User: A lone histidine sits beside a hydrophobic stretch of my target, a hydrogenase expression/formation protein from Sulfolobaceae. How does this nanobody meet that site?

Target sequence: MCWAVPAKVISIDSDVMATVDLGGNTFKKVAIGVENLNKGDYVMVHAGVIIAKLSKEEVIENIKFIADQIRETAEIEGEDPDKAVNEYMSIMSGVLKELEGESNGR

Starting nanobody: EVQLVESGGGVVQPGGSLRLSCAASGFISNILMMAWYRQAAGIERELIASILASGRRRYVDSVKGRFTISRDNSENTMYLQMNSLRAEDTGLYYCARFARGRLIRAYWGQGTLVTVSS

Backbone model:
């Protein structure tokens, strides 16, 4: 797929590599393409590289965008789109709950 | 609508050099990163060199010291100077630019083939 995905930085492995969680403890080693990256940052990953740090609002917007793309893909492939979207939203539920906590706990 | 076009690929012997170019057909604002990727047969496309928004240049270990990424002052054209080429450098080379808008946008070229063989 050609779109970027949100992730959370789990560790900074070197000056040039980090490990991220794509959701649901799906860990991937990716290159660092931004300055001043920290553990716990939310980021966009595309083609094996962190290309941006994300605000809370940007994370939510991108999760919604990806869910829409998953629905469309499922419809084209003749699969159950509600099931596919629900699986993705379940994987991302931890991120969404964490962002709600940040909103409440200022 | 902005298109990236790579050029400069070709056939070269081991130890040789090539210079790849990547021209953009128009202006792209809010550039987050410019990069070169390569794809060998049967392998996923891999990042090999990048210019970060800060201007810092980064390389993977396999090309460090042999390849140099650069750009012109207008940022319309990006280059990859490849020296001391090896057989394992054979592959399709793509340029990419990533930009921030309402969503993050990725721009990719079509690729230019580099073959390193005796």
């Amino acid at each position: 797929m050609c779109w970027a995905v949100p992730a959370k930085v789990i560790s900074i492995d070197s000056d040039v590599m980090a490990t991220v969680d794509l959701g649901g403890n799906t860990f991937k080693k990716v290159a660092i393409g931004v300055e001043n990256l920290n553990k716990g940052d939310y980021v966009m990953v595309h083609a094996g590289v962190i290309i941006a740090k994300l605000s809370k609002e940007e994370v939510i917007e991108n999760i919604k965008f990806i869910a829409d793309q998953i629905r469309e893909t499922a419809e084209i492939e003749g699969e159950d789109p509600d099931k596919a979207v629900n699986e993705y939203m379940s994987i991302m539920s931890g991120v969404l709950k964490e962002l709600e906590g940040e909103s409440n706990g200022r | 609508e902005v298109q990236l076009v790579e050029s400069g690929g070709g056939v070269v012997q081991p130890g040789g050099s090539l210079r790849l170019s990547c021209a953009a057909s128009g202006f792209i604002s809010n550039i987050l990163m410019m990069a070169w990727y390569r794809q060998a047969a049967g392998i996923e496309r891999e990042l090999i060199a990048s210019i970060l928004a800060s201007g810092r240049r980064r390389y993977v270990d396999s090309v460090k010291g042999r390849f140099t990424i650069s750009r012109d002052n207008s940022e319309n054209t990006m280059y990859l100077q490849m020296n001391s080429l090896r057989a394992e450098d054979t592959g399709l080379y793509y340029c990419a630019r990533f930009a921030r808008g309402r969503l993050i946008r990725a721009y990719w070229g079509q690729g230019t083939l580099v073959t390193v063989s005796s």

Expert: All structures and outcomes here come from computation, and none from measurement. Numbering runs sequentially along each chain, with no antibody scheme.

The histidine, target H46, touches binder F98 and A106 in CDR3 and W108 in the framework. Binder F98 also meets target I51, I104 covers target M44 and I51, and M33 and L47 lean on target V49. CDR2 supplies polar contacts: S54 and R56 engage target E35, while R58 hydrogen-bonds to the target's backbone. In CDR3, R100 and R102 form salt bridges with target E58 and E61, respectively.

User: What happens to binding when the binder carries F98V?

Expert: Predicted binding deteriorates, so the starting sequence remains the working design. The ring of binder F98 lies against target H46 and I51, whereas the valine variant cannot be placed with confidence. Valine may be too short to span those two residues.

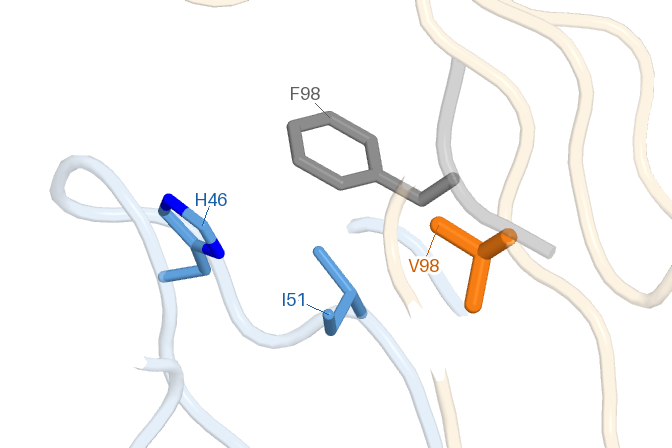
F98V beside target H46 and I51, with the old side chain gray, the new one orange and target residues blue. These views use one predicted model apiece and draw its polar contacts as dashes; only those that persist from model to model count as bonds in the text.

User: Briefly, what is the expected effect of I104A with R105H?

Expert: They are expected to diminish binding greatly, and neither is kept. In CDR3, I104 rests on target M44 and I51, while R105 has no lasting target contact. The variant has no reliable bound arrangement. Lost hydrophobic contact is a plausible cause, but this pair cannot separate the two changes.

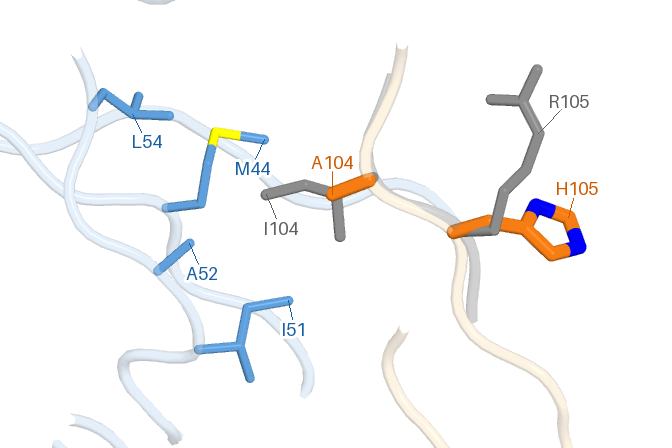
I104A and R105H, with the variant laid onto the earlier design's pose, near target M44, I51, A52 and L54.

User: Estimate whether I104A alone improves, impairs or maintains binding.

Expert: It is predicted to impair binding severely, and is dropped. This change is enough to cause a large loss without R105H, and again the docking is uncertain. Trimming isoleucine to a methyl group presumably leaves target M44 and I51 poorly covered.

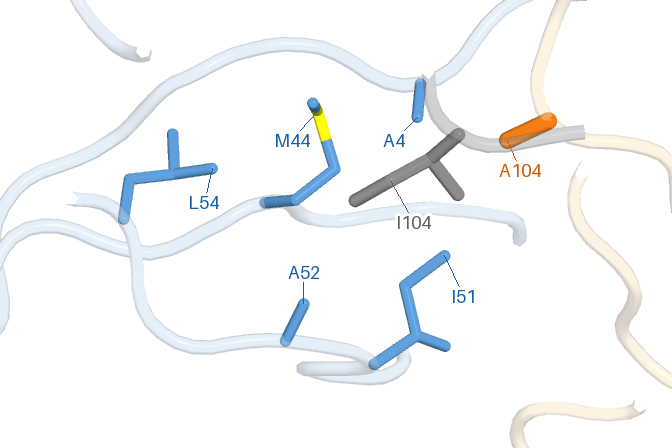
I104A with target A4, M44, I51, A52 and L54.

User: Compare the F98I variant with the working design: which binds more tightly?

Expert: The working design does, by prediction, and it stays. No dependable position emerges for the variant, so its contacts are unknown. Isoleucine is larger than valine, but its branched shape may still be a poor substitute for a flat ring against target H46 and I51.

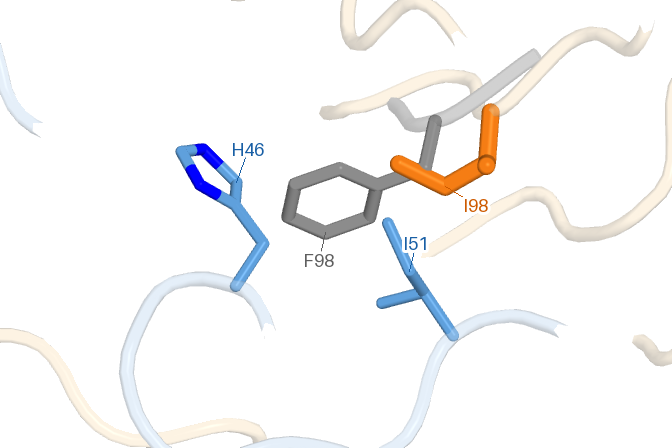
F98I with target H46 and I51.

User: Is R100L an upgrade?

Expert: No, it is a large predicted downgrade for this working design, and is set aside. Binder R100 hydrogen-bonds to the backbone of target K53 and pairs with target E58. A leucine side chain can do neither, which may explain why the variant finds no convincing fit.

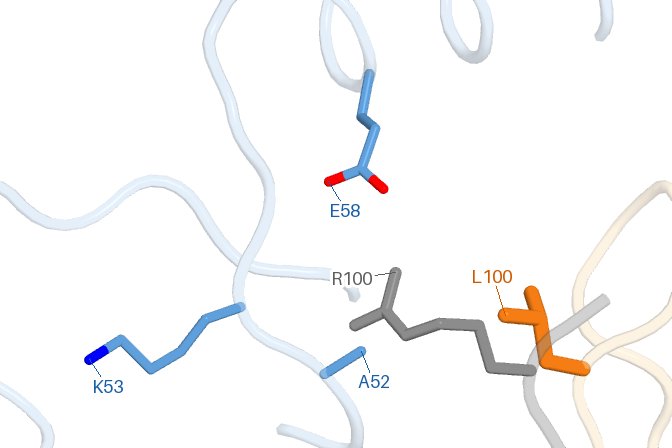
R100L with target A52, K53 and E58.

User: What happens with R58N?

Expert: Modelled binding deteriorates, so binder R58 stays. From CDR2, it hydrogen-bonds to the backbone of target D15 and I32 and lies along target V16. The variant's placement is unresolved, but asparagine, though polar, is probably too short to make the same connections.

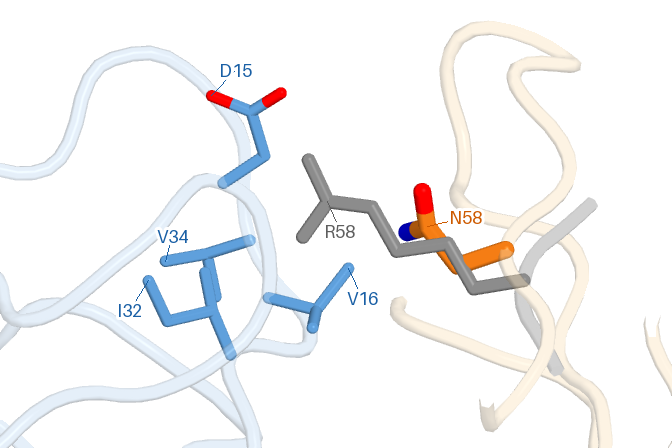
R58N with target D15, V16, I32 and V34.

User: What effect should I expect from F98A?

Expert: It is expected to diminish binding, and is not adopted. Alanine removes the ring that meets target H46 and I51, and no trustworthy complex results. Together with valine and isoleucine, it suggests that being nonpolar is not enough at this position.

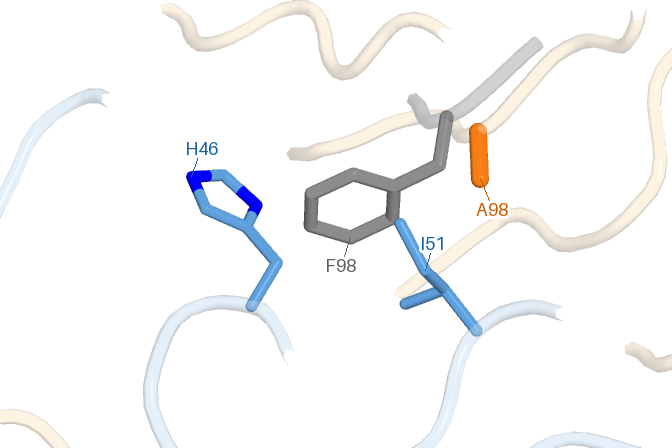
F98A with target H46 and I51.

User: Does R58Y improve, impair or maintain binding?

Expert: It likely impairs binding, according to the prediction, so arginine remains. Tyrosine's contacts cannot be read reliably. It has more reach than asparagine, but both lack arginine's flexible, positively charged arm, which seems suited to the backbone of target D15 and I32.

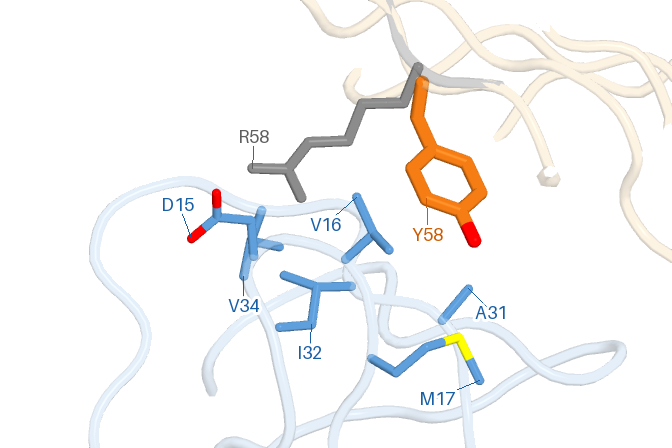
R58Y, with the variant laid onto the earlier design's pose, near target D15, V16, M17, A31, I32 and V34.

User: Which binds more tightly, the S54N variant or the working design?

Expert: The working design, by a wide computed margin, so nothing changes. Binder S54 nestles against target E35 and hydrogen-bonds to it, while the variant has no well-defined placement. Asparagine can also donate hydrogen bonds, but its short, branched amide may fit awkwardly where the hydroxyl sits.

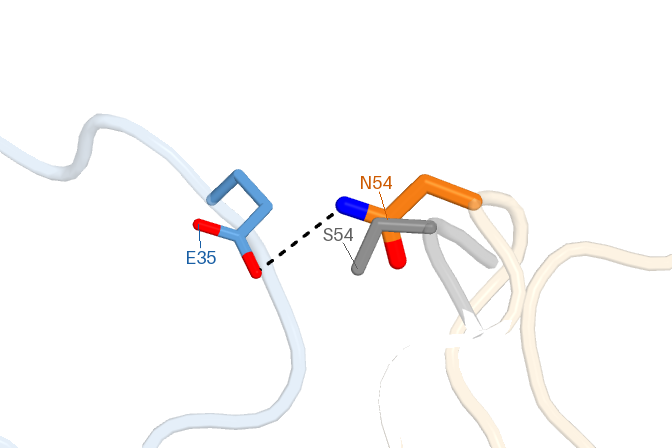
S54N with target E35.

User: Is R56N an upgrade?

Expert: No, more of a predicted sidegrade, and R56 is retained. Its salt bridge to target E35 becomes a hydrogen bond from asparagine. Meanwhile, binder R58 gains a salt bridge to that glutamate and binder L52 comes into contact with it, which plausibly makes up the difference.

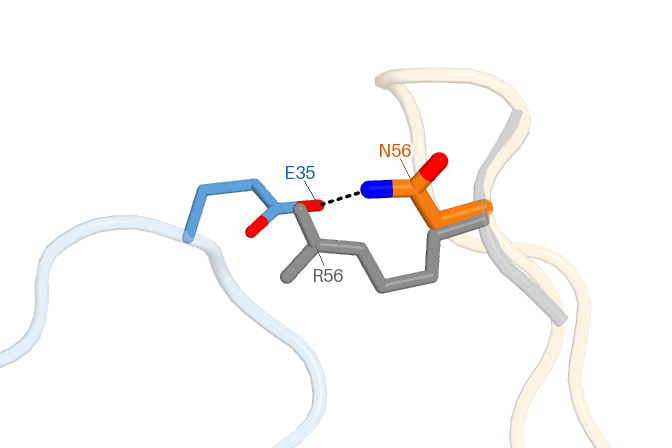
R56N with target E35.

User: What happens when the binder carries both L32I and I104A?

Expert: Predicted binding improves, and this variant becomes the working design. In CDR1, L32 only grazes target G33, I51 and A52, whereas the new isoleucine sits against target I51. Binder position 104 trades target M44 and I51 for H46.

The whole nanobody shifts. Binder F98 gains contact with target V49, binder L47 loses it, and binder Y37 gives up both its packing and its hydrogen bond with target A47. Since I104A alone fares badly, L32I appears to make the alanine acceptable, perhaps by covering target I51 from another direction. What L32I does alone is untested.

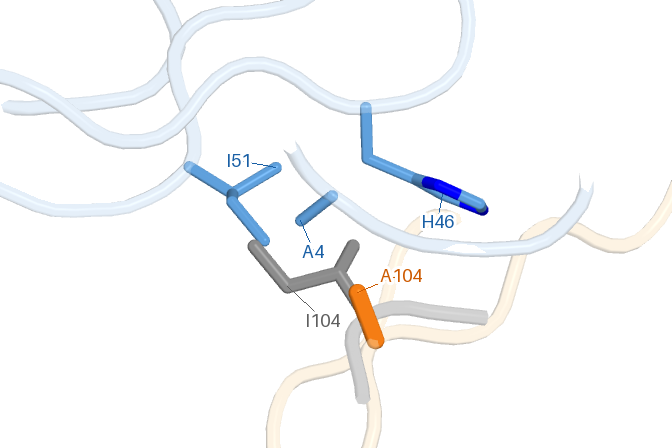
I104A, with the old binder laid onto the new pose, near target A4, H46 and I51.

User: In short, what should A106L do?

Expert: It is expected to diminish binding sharply, and is discarded. Binder A106 just brushes target H46 and A47. Such light contact might suggest room to grow, but the leucine variant has no credible docking, so the extra bulk may crowd that loop.

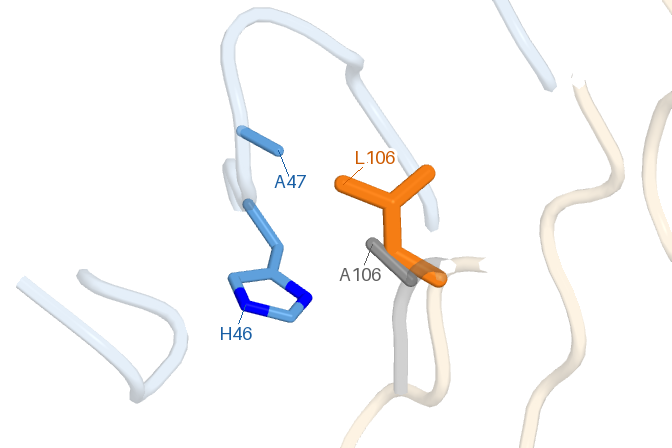
A106L with target H46 and A47.

User: What is your estimate for F98L?

Expert: It is predicted to impair binding severely, so phenylalanine stays. In the shifted arrangement, binder F98 rests on target V49; with leucine, the complex is uncertain. Every smaller, nonaromatic replacement tried here loses ground, suggesting that the ring's size and flatness matter in both arrangements.

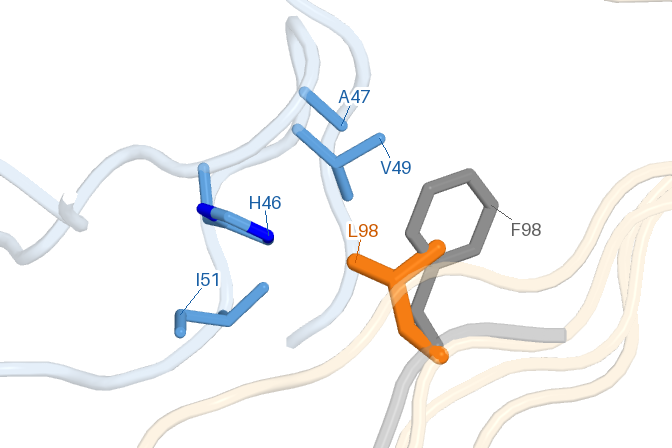
F98L with target H46, A47, V49 and I51.

User: Compare S54K with the working design: which holds the target more tightly?

Expert: Neither; they look equivalent in the prediction, and serine is kept. Its hydrogen bond and close fit with target E35 give way to a glancing contact from lysine. Unlike asparagine, lysine may bend out of the way while its positive charge offers some compensation near the glutamate.

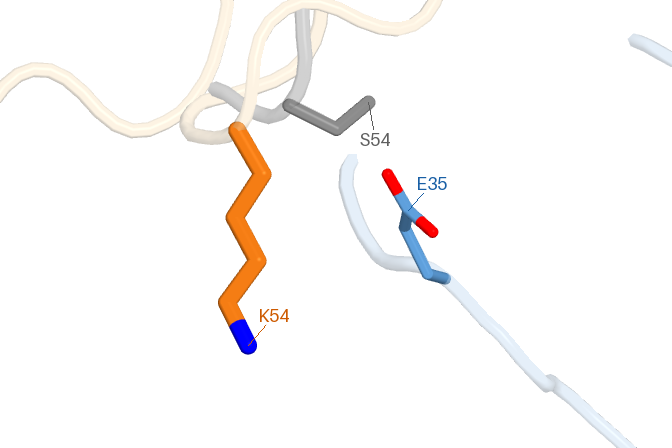
S54K with target E35.

User: Is G101D an upgrade?

Expert: Yes, a predicted upgrade, and it joins the working design. Neither glycine nor aspartate at this CDR3 position touches the target consistently, so the contacts do not explain the gain. Replacing glycine might restrain the loop, but that is conjecture.

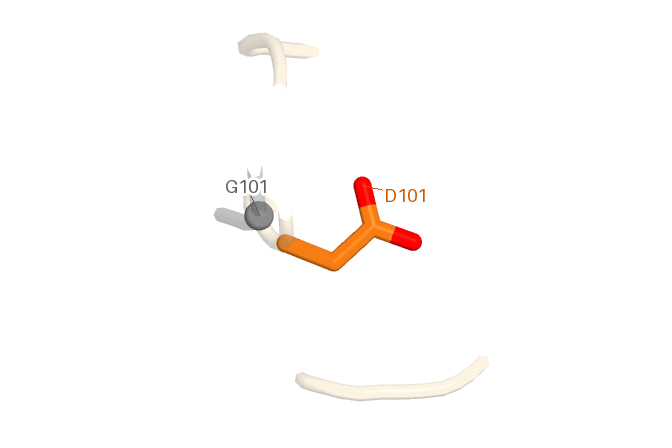
G101D, with no target residue close enough to be drawn.

User: What happens if the binder carries R100L now?

Expert: Modelled binding improves, and the change is carried forward. In the current working design, binder R100 lies against target M44 and I51 instead of bonding to target K53 and E58. Leucine keeps those hydrophobic contacts, and the backbone of binder A104 gains a hydrogen bond to target H46.

The different surroundings probably explain the reversal. In the starting design, leucine removes polar bonds. Here it covers a nonpolar patch without bringing a charged group along.

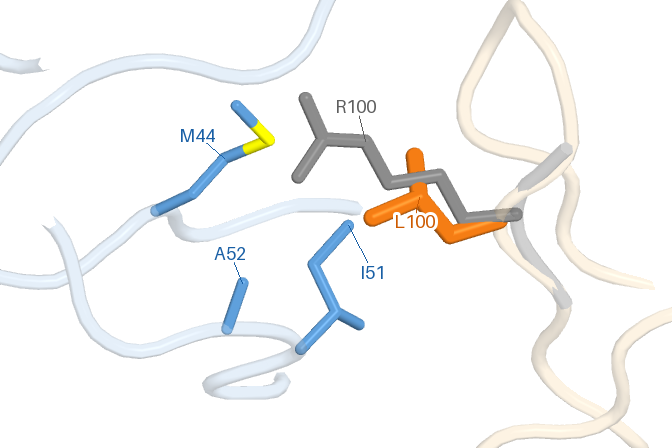
R100L with target M44, I51 and A52.

User: What is the expected effect of R102G?

Expert: It is expected to have essentially no effect, so arginine stays. Binder R102 no longer has its starting salt bridge to target E61, and neither it nor glycine keeps any regular contact with the target. There seems to be little to lose.

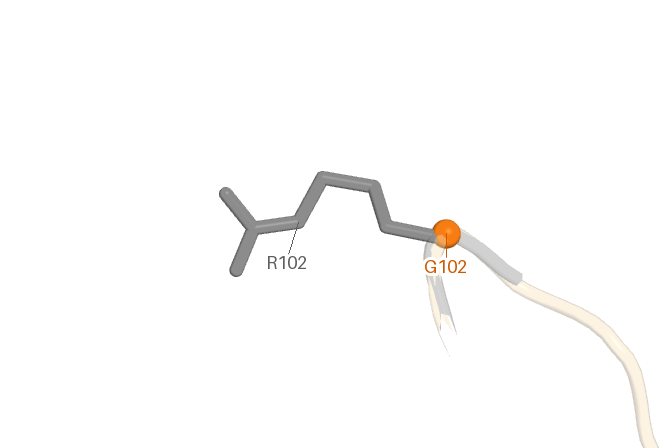
R102G, with no target residue near enough to be shown.

User: Which design comes out best overall?

Expert: The one carrying L32I, R100L, G101D and A104 in place of I104. It is predicted to bind far better than the start, with moderate confidence in its modelled interface.

Final sequence: EVQLVESGGGVVQPGGSLRLSCAASGFISNIIMMAWYRQAAGIERELIASILASGRRRYVDSVKGRFTISRDNSENTMYLQMNSLRAEDTGLYYCARFALDRLARAYWGQGTLVTVSS

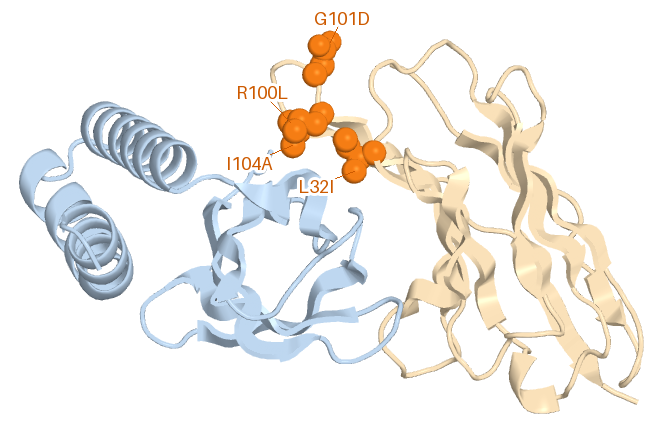
The whole final complex, with the target pale blue, the binder pale orange and side chains that differ from the start as orange spheres.

User: What does this target want from a binder?

Expert: The predictions favor hydrophobic cover for target M44, V49 and I51. Binder I32 and L100 share target I51, with L100 also covering M44. Binder M33 meets target G33 and V49, and aromatic F98 meets target A47 and V49. Beside target H46, they favor small residues: alanine at binder position 106, and alanine at 104 when isoleucine occupies 32.

They also favor hydrogen-bond donors and positive charge at the acidic edge. Binder S54, R56 and R58 gather around target E35, while framework K64 pairs with target D15. Lysine at 54 and asparagine at 56 are each tolerated. Away from direct contact, aspartate is preferred to glycine at 101, and the arginine at 102 looks dispensable.

The binder changes to avoid are smaller aliphatic residues at 98, leucine at 106, asparagine at 54, asparagine or tyrosine at 58, and I104A on its own. At position 100, the favored side chain depends on what it faces: arginine when it reaches target K53 and E58, and leucine when it lies over target M44 and I51.